# Tuning a minibinder against an antitoxin's toxin-binding domain

Our target is an antitoxin Xre/MbcA/ParS-like toxin-binding domain-containing protein, and our starting design is a helical, 94-residue minibinder.

Target sequence: MESEKLITKAIDALYQHAESLFDSKGDFDRWLDTPNFFTDKHPPRELLNNIEGINFIESRLTAMEYGDNI

Starting design: MSELEREVTEIYEELSNAPATSDAIETILARLRRVAREYRDENPEHAEVLLRIAKAVYRLLRENSSEGDIAIIKNDLMELLAIFRRRLRRARER

This is the structural model for those sequences.
């Protein structure tokens, strides 16, 4: 119950950050469904089930923004 | 549209039309490095981001050779350039 609220808030914050990086929510949703090297060739959406995974995606968005990598 | 944004847009279009091969992507990275150096004095922060993108993608190409992996790398570079272009546009409008 409380964990679900925290995950929902974290996902909402993630979409707010993505709004500055992607042209649309649809473009971000497409990226979430597409394997990429920022998430080890897995669709990023697979990581949105827990806070650790959401925080990892947040860090990957920042890396993409500044040209950093693993 | 700034001149840097125009040059990055041209690189993005060249990339989108390029085959997903290491050689084609490396040609794109060389062009990115040239553009970054050309604009380093004007905007060192943006130039540094472009050089970091080129370095990250070059490393991926060196470490991955399968046709499938190179296709993913091409798409990743396209996403990175799209994000960079949006940063340029938003910075100009602020």
């Amino acid at each position: 119950m409380e964990s679900e609220k925290l995950i929902t808030k974290a996902i909402d914050a993630l979409y707010q950050h993505a709004e500055s990086l992607f042209d649309s929510k649809g473009d971000f949703d497409r990226w979430l469904d597409t394997p990429n090297f920022f998430t080890d060739k897995h669709p990023p959406r697979e990581l949105l089930n827990n806070i650790e995974g959401i925080n990892f995606i947040e860090s990957r968005l920042t890396a993409m923004e500044y040209g950093d990598n693993i | 549209m700034s001149e840097l944004e125009r040059e990055v847009t041209e690189i993005y279009e060249e990339l989108s039309n390029a085959p997903a091969t290491s050689d084609a992507i490396e040609t794109i990275l060389a062009r990115l490095r040239r553009v970054a150096r050309e604009y380093r004095d004007e905007n060192p922060e943006h130039a540094e981001v472009l050089l970091r993108i080129a370095k990250a993608v070059y490393r991926l190409l060196r470490e991955n050779s399968s046709e499938g992996d190179i296709a993913i790398i091409k798409n990743d570079l396209m996403e990175l350039l799209a994000i960079f272009r949006r940063r340029l546009r938003r910075a100009r409008e602020r």

The binder docks through helices 3 and 4. Its Leu60, Asn64, Asp69, Ile72 and Ile73 surround target Phe37. Further along helix 4, Leu80 and Ile83 meet target Met64, while helix 3 lies against the target's tail, from Tyr66 onward.

All structures and binding effects here come from computation, not measurement. Each step modifies the current lead, the best design so far, and is judged against it.

## Step 1

Assume L60Q and D69S are introduced. Is binding predicted to drop?

Prediction: Yes, sharply. Binder residue 60 still touches target Phe37, but is now polar. Ser69 loses that ring and trades a salt bridge with target Lys41 for a hydrogen bond. Either change could be responsible.

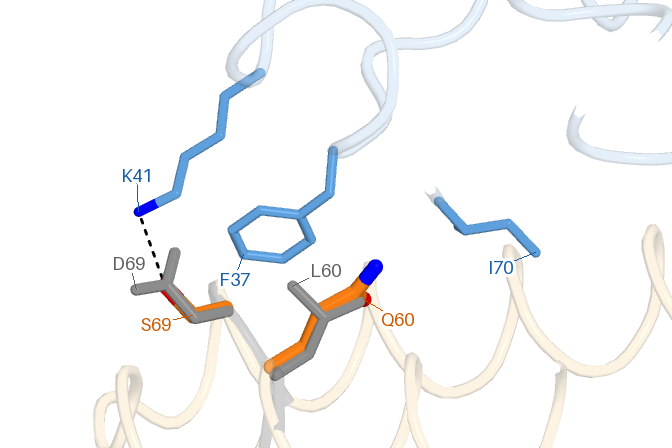
L60Q and D69S near target Phe37, Lys41 and Ile70, with old side chains gray, new ones orange and target residues blue. These views use one predicted model apiece and draw its polar contacts as dashes; the text goes by what most predictions agree on, which may be fewer bonds.

## Step 2

True or false: I53A with D76M makes a weaker binder.

Prediction: True, much weaker. Binder Ala53 gains a backbone hydrogen bond with target Gly67, but Met76 loses the aspartate's hydrogen bond to the backbone of target Phe37 and its contact with Phe38. Removing that polar anchor may be the main cost.

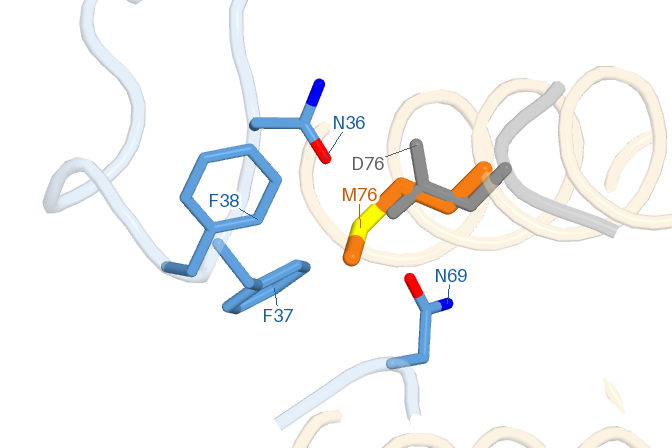
D76M beside target Asn36, Phe37, Phe38 and Asn69.

## Step 3

In which direction does H46A shift affinity?

Prediction: Downward. Neither histidine nor alanine at this helix 3 position steadily touches the target, so the contacts don't explain the drop.

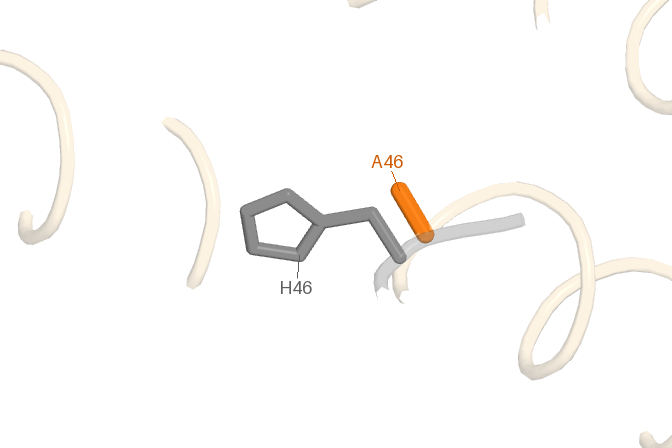
H46A, with no target residue near enough to draw.

## Step 4

Suppose we make V49I and A82M. Should we expect binding to drop?

Prediction: No, it rises. Binder Ile49 offers target Tyr66 a slightly larger hydrophobic surface, and Met82 grazes target Asp27. Binder Ile83 also reaches target Phe22, while Arg87 swaps a backbone hydrogen bond with target Glu65 for a salt bridge. Both changes enter the lead, their separate contributions unknown.

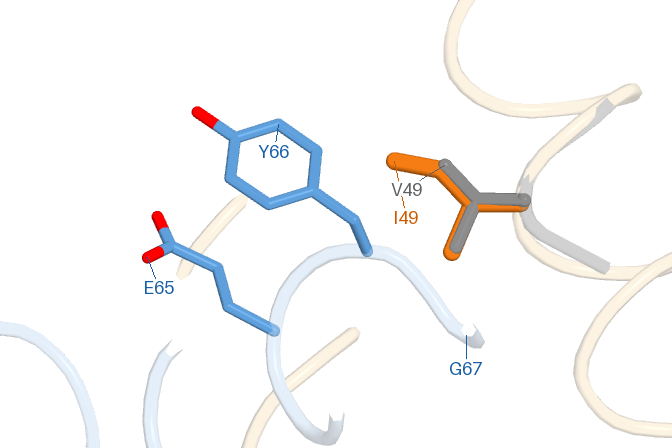
V49I beside target Glu65, Tyr66 and Gly67.

## Step 5

True or false: R87Y weakens binding.

Prediction: True, and by a lot. On helix 4, the tyrosine rests against target Glu65 and Tyr66 but cannot keep the arginine's salt bridge to Glu65. Packing alone seems a poor substitute for that charge pair.

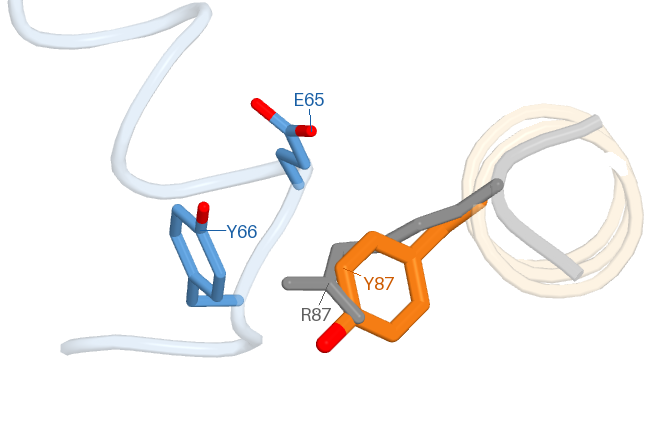
R87Y beside target Glu65 and Tyr66.

## Step 6

Which way do L80M and R90L move affinity?

Prediction: Down. Binder residue 80 leaves target Phe38 and Met64 for Asn69, while Leu90 keeps the arginine's contact with target Ser20. Binder Arg87 also loses its salt bridge. The disturbed packing and lost charge pair may both contribute.

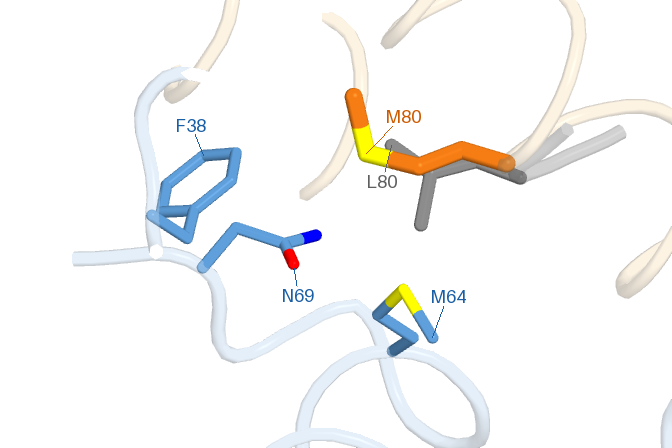
L80M near target Phe38, Met64 and Asn69.

## Step 7

Assume I49A and R52T go in. Is binding predicted to fall?

Prediction: Yes, steeply. Binder Ala49 no longer reaches target Tyr66, and Thr52 loses the salt bridge to target Asp68. Both shorter side chains merely skim the target's tail, probably loosening helix 3's hold.

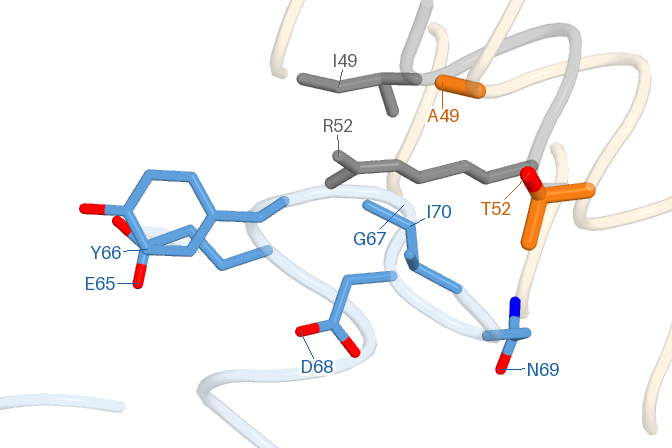
I49A and R52T along the target from Glu65 to Ile70.

## Step 8

True or false: combining I49V, M82D, R86K and R87K gives a weaker binder.

Prediction: True. Binder Val49 still meets target Tyr66, Asp82 makes no steady contact, and Lys86 keeps the salt bridge to target Asp23. Lys87, though positive, loses the bridge to target Glu65, making it one plausible culprit.

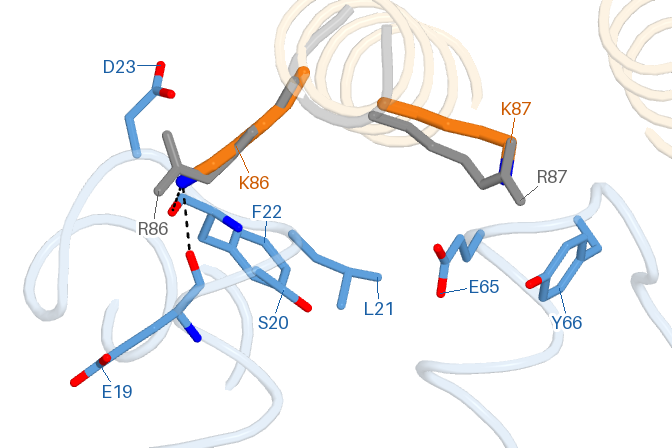
R86K and R87K near target Glu19 through Asp23, Glu65 and Tyr66.

## Step 9

Where does affinity go with I53E, N64E, R87I and R90L?

Prediction: It falls. Binder Glu53 sits closer against target Gly67, while Glu64 and Leu90 keep their predecessors' contacts with target Phe37 and Ser20. Ile87 touches target Leu21 and Glu65 but forms no salt bridge, again hinting that the arginine matters.

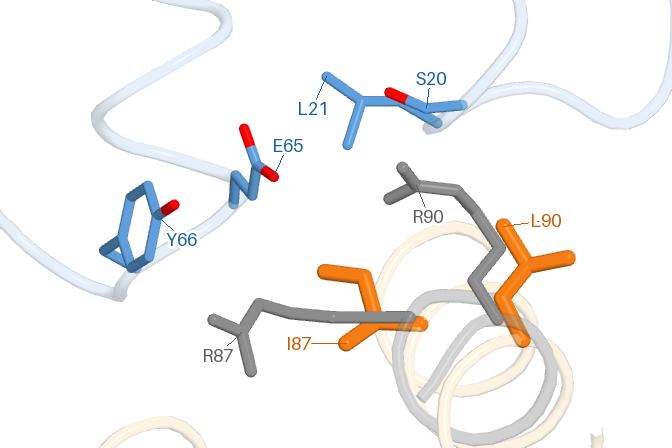
R87I and R90L near target Ser20, Leu21, Glu65 and Tyr66.

## Step 10

Suppose I72M is introduced. Is binding expected to drop?

Prediction: No, it improves. On helix 4, Met72 keeps the isoleucine's contacts with target Asn36, Phe37 and Lys41 and adds Pro35. Its longer, flexible side chain probably follows this loop more closely. I72M joins the lead.

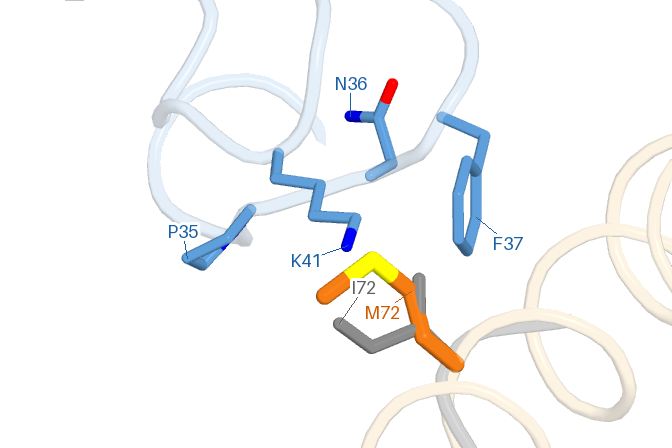
I72M against target Pro35, Asn36, Phe37 and Lys41.

## Step 11

True or false: S16R, A56L, N64H and R86K together weaken binding.

Prediction: False, they strengthen it. Binder Leu56 touches target Phe38 as well as Ile70, where alanine reached only Ile70, and that added hydrophobic packing may help. Binder His64 stays on target Phe37, and Arg16, on helix 1, has no steady contact.

Binder Lys86 keeps hydrogen bonds to the backbone of target Glu19 and Phe22, but loses one to Ser20 and the salt bridge to Asp23. Binder Arg52 gains a bridge to target Asp68. All four changes carry forward, with none individually credited.

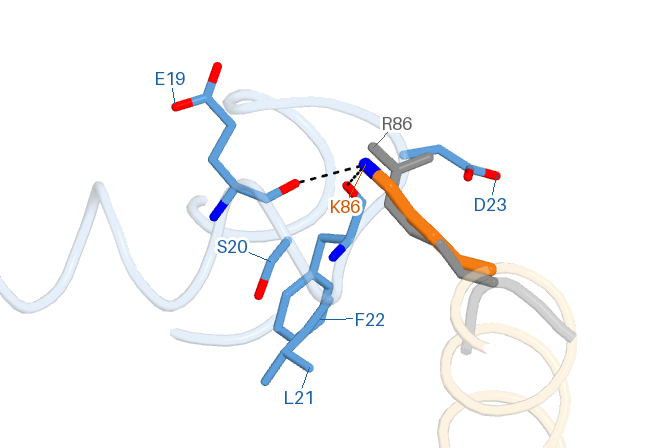
R86K beside the target from Glu19 to Asp23.

## Step 12

In which direction does L56M push affinity?

Prediction: Neither; it holds about level. On helix 3, methionine keeps target Phe38 and exchanges Ile70 for Gly67. Either hydrophobic side chain seems adequate, and the lead keeps leucine.

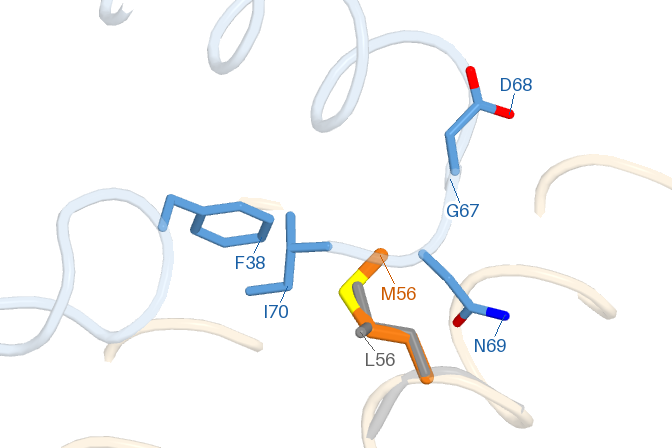
L56M near target Phe38, Gly67 and Ile70.

## Step 13

Assume we make L80K, M82Y, R87M and R90H. Is binding predicted to drop?

Prediction: Yes, heavily. The binder shifts position. Its Lys80, now charged, abandons hydrophobic target Phe38 and Met64, while Met87 and His90 lose steady contact, including both salt bridges to target Glu65. Binder Tyr82 gains hydrogen bonds to target Asp23 and Asp27, apparently too little to compensate.

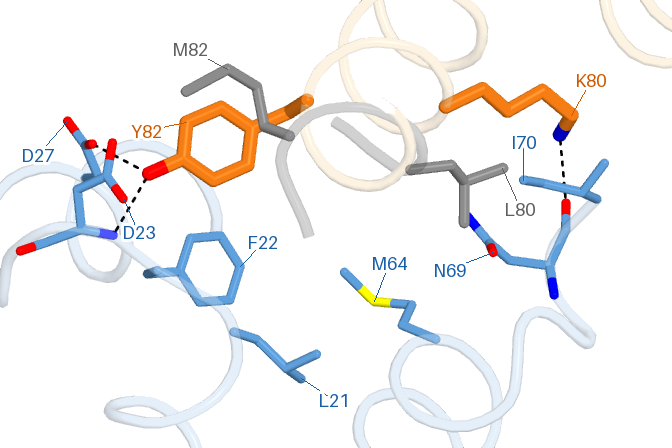
L80K and M82Y near target Phe22, Asp23, Asp27, Met64, Asn69 and Ile70.

## Step 14

True or false: D69E makes a weaker binder.

Prediction: False; binding barely moves. Binder Glu69 preserves both the contact with target Phe37 and the salt bridge to Lys41, suggesting either acidic residue serves. The lead keeps aspartate.

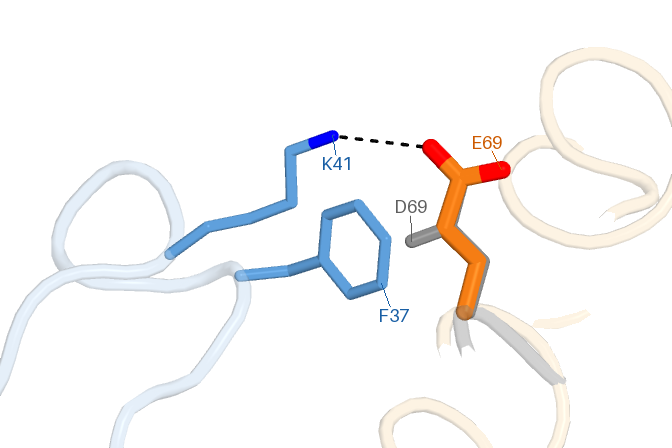
D69E beside target Phe37 and Lys41.

## Step 15

Which way does L80V shift affinity?

Prediction: Neither way, to any real extent. Though smaller, binder Val80 still reaches target Phe38 and Met64, so this patch seems to allow some variation in size. Leucine stays.

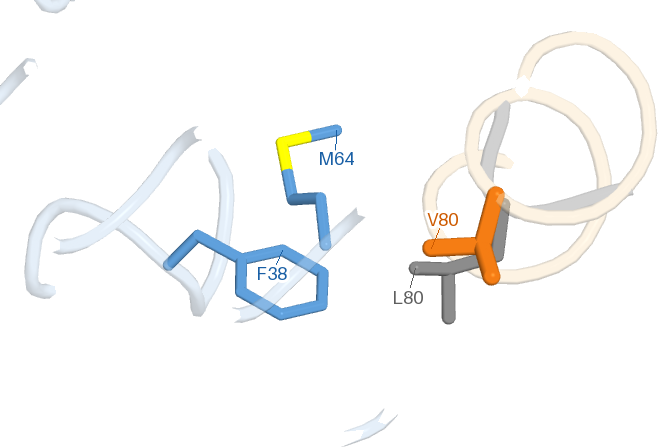
L80V against target Phe38 and Met64.

## Step 16

Suppose R90L is made alone. Should binding drop?

Prediction: No, it stays about level. Binder Leu90 still touches target Ser20, but loses the hydrogen bond to its backbone and the salt bridge to target Glu65. Those bonds seem dispensable, perhaps because binder Arg87 still pairs with Glu65. The lead is unchanged.

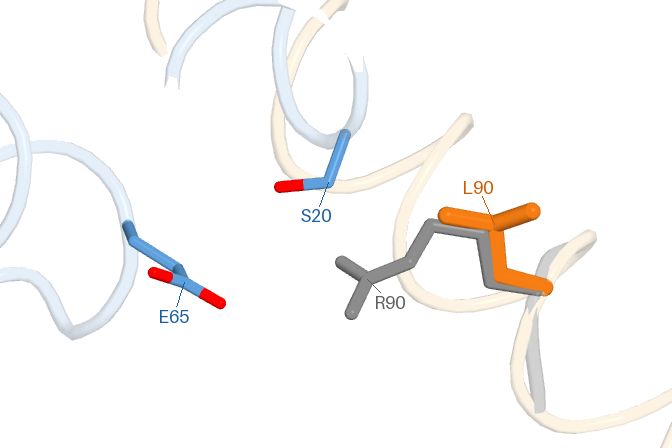
R90L near target Ser20 and Glu65.

## Step 17

True or false: I49W, M72N, R89N and R90N together weaken binding.

Prediction: True, drastically. No reliable docking arrangement emerges, so the new contacts are unknown. The binder's changes put a bulky ring where it met target Tyr66, shorten its reach toward the Phe37 loop, and remove charges that paired with target Asp23 and Glu65. Any could contribute.

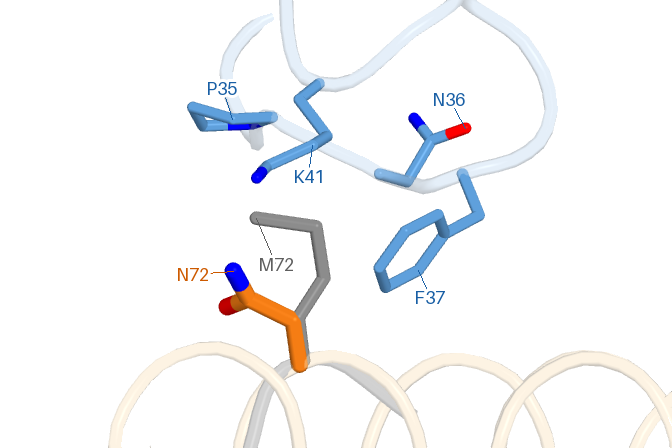
M72N, overlaid on the earlier design's pose, near target Pro35, Asn36, Phe37 and Lys41.

## Step 18

Where does affinity go with L80M alone?

Prediction: It stays roughly where it is, and leucine is retained. Binder Met80 keeps target Phe38 and Met64, unlike in step 6. Since R90L is also tolerated alone, that earlier drop may reflect the combination or the older lead.

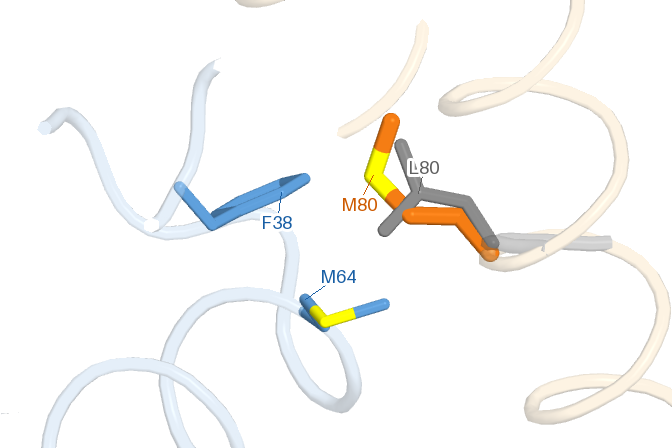
L80M against target Phe38 and Met64.

## What this target wants

The best design is the lead from step 11, carrying S16R, V49I, A56L, N64H, I72M, A82M and R86K. It is predicted to bind far better than the start, with a confidently modelled interface.

Final design: MSELEREVTEIYEELRNAPATSDAIETILARLRRVAREYRDENPEHAEILLRIAKLVYRLLREHSSEGDIAMIKNDLMELLMIFRKRLRRARER

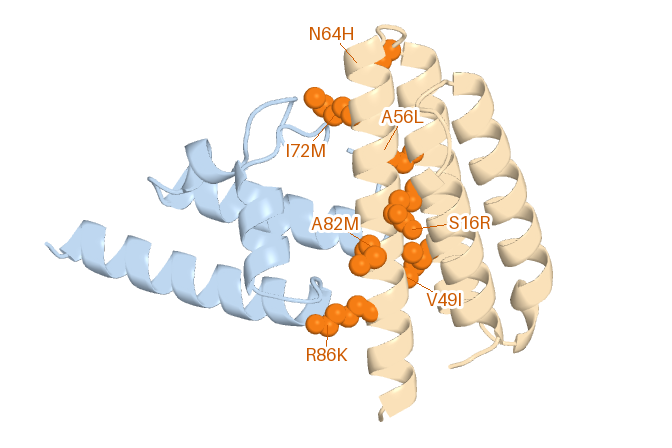
The final complex, with the target pale blue, the binder pale orange and side chains that differ from the start as orange spheres.

The predictions favor hydrophobic cover for the target's Phe37 loop, with methionine at binder position 72 the one gain traced to a single change. Leu60 and Ile73 complete that cover. Near target Phe38, binder position 56 accepts leucine or methionine, and position 80 accepts leucine, valine or methionine. Binder Ile49 and Ile83 supply packing against target Tyr66 and the Leu21–Phe22 patch, respectively.

They also favor well-placed polar partners, above all binder Arg87 for target Glu65: every variant replacing it fares worse, whereas Arg90 is replaceable. With less direct evidence, they support an acid at binder position 69 for target Lys41, Asp76 for the target's Phe37 backbone, and Arg52 for target Asp68.

The predictions argue against tyrosine at binder position 87 and alanine at 46, despite that position's lack of steady contact. Polar residues at 60 or 72, lysine at 80, and alanine or tryptophan at 49 also look risky, though each is tried only alongside other changes.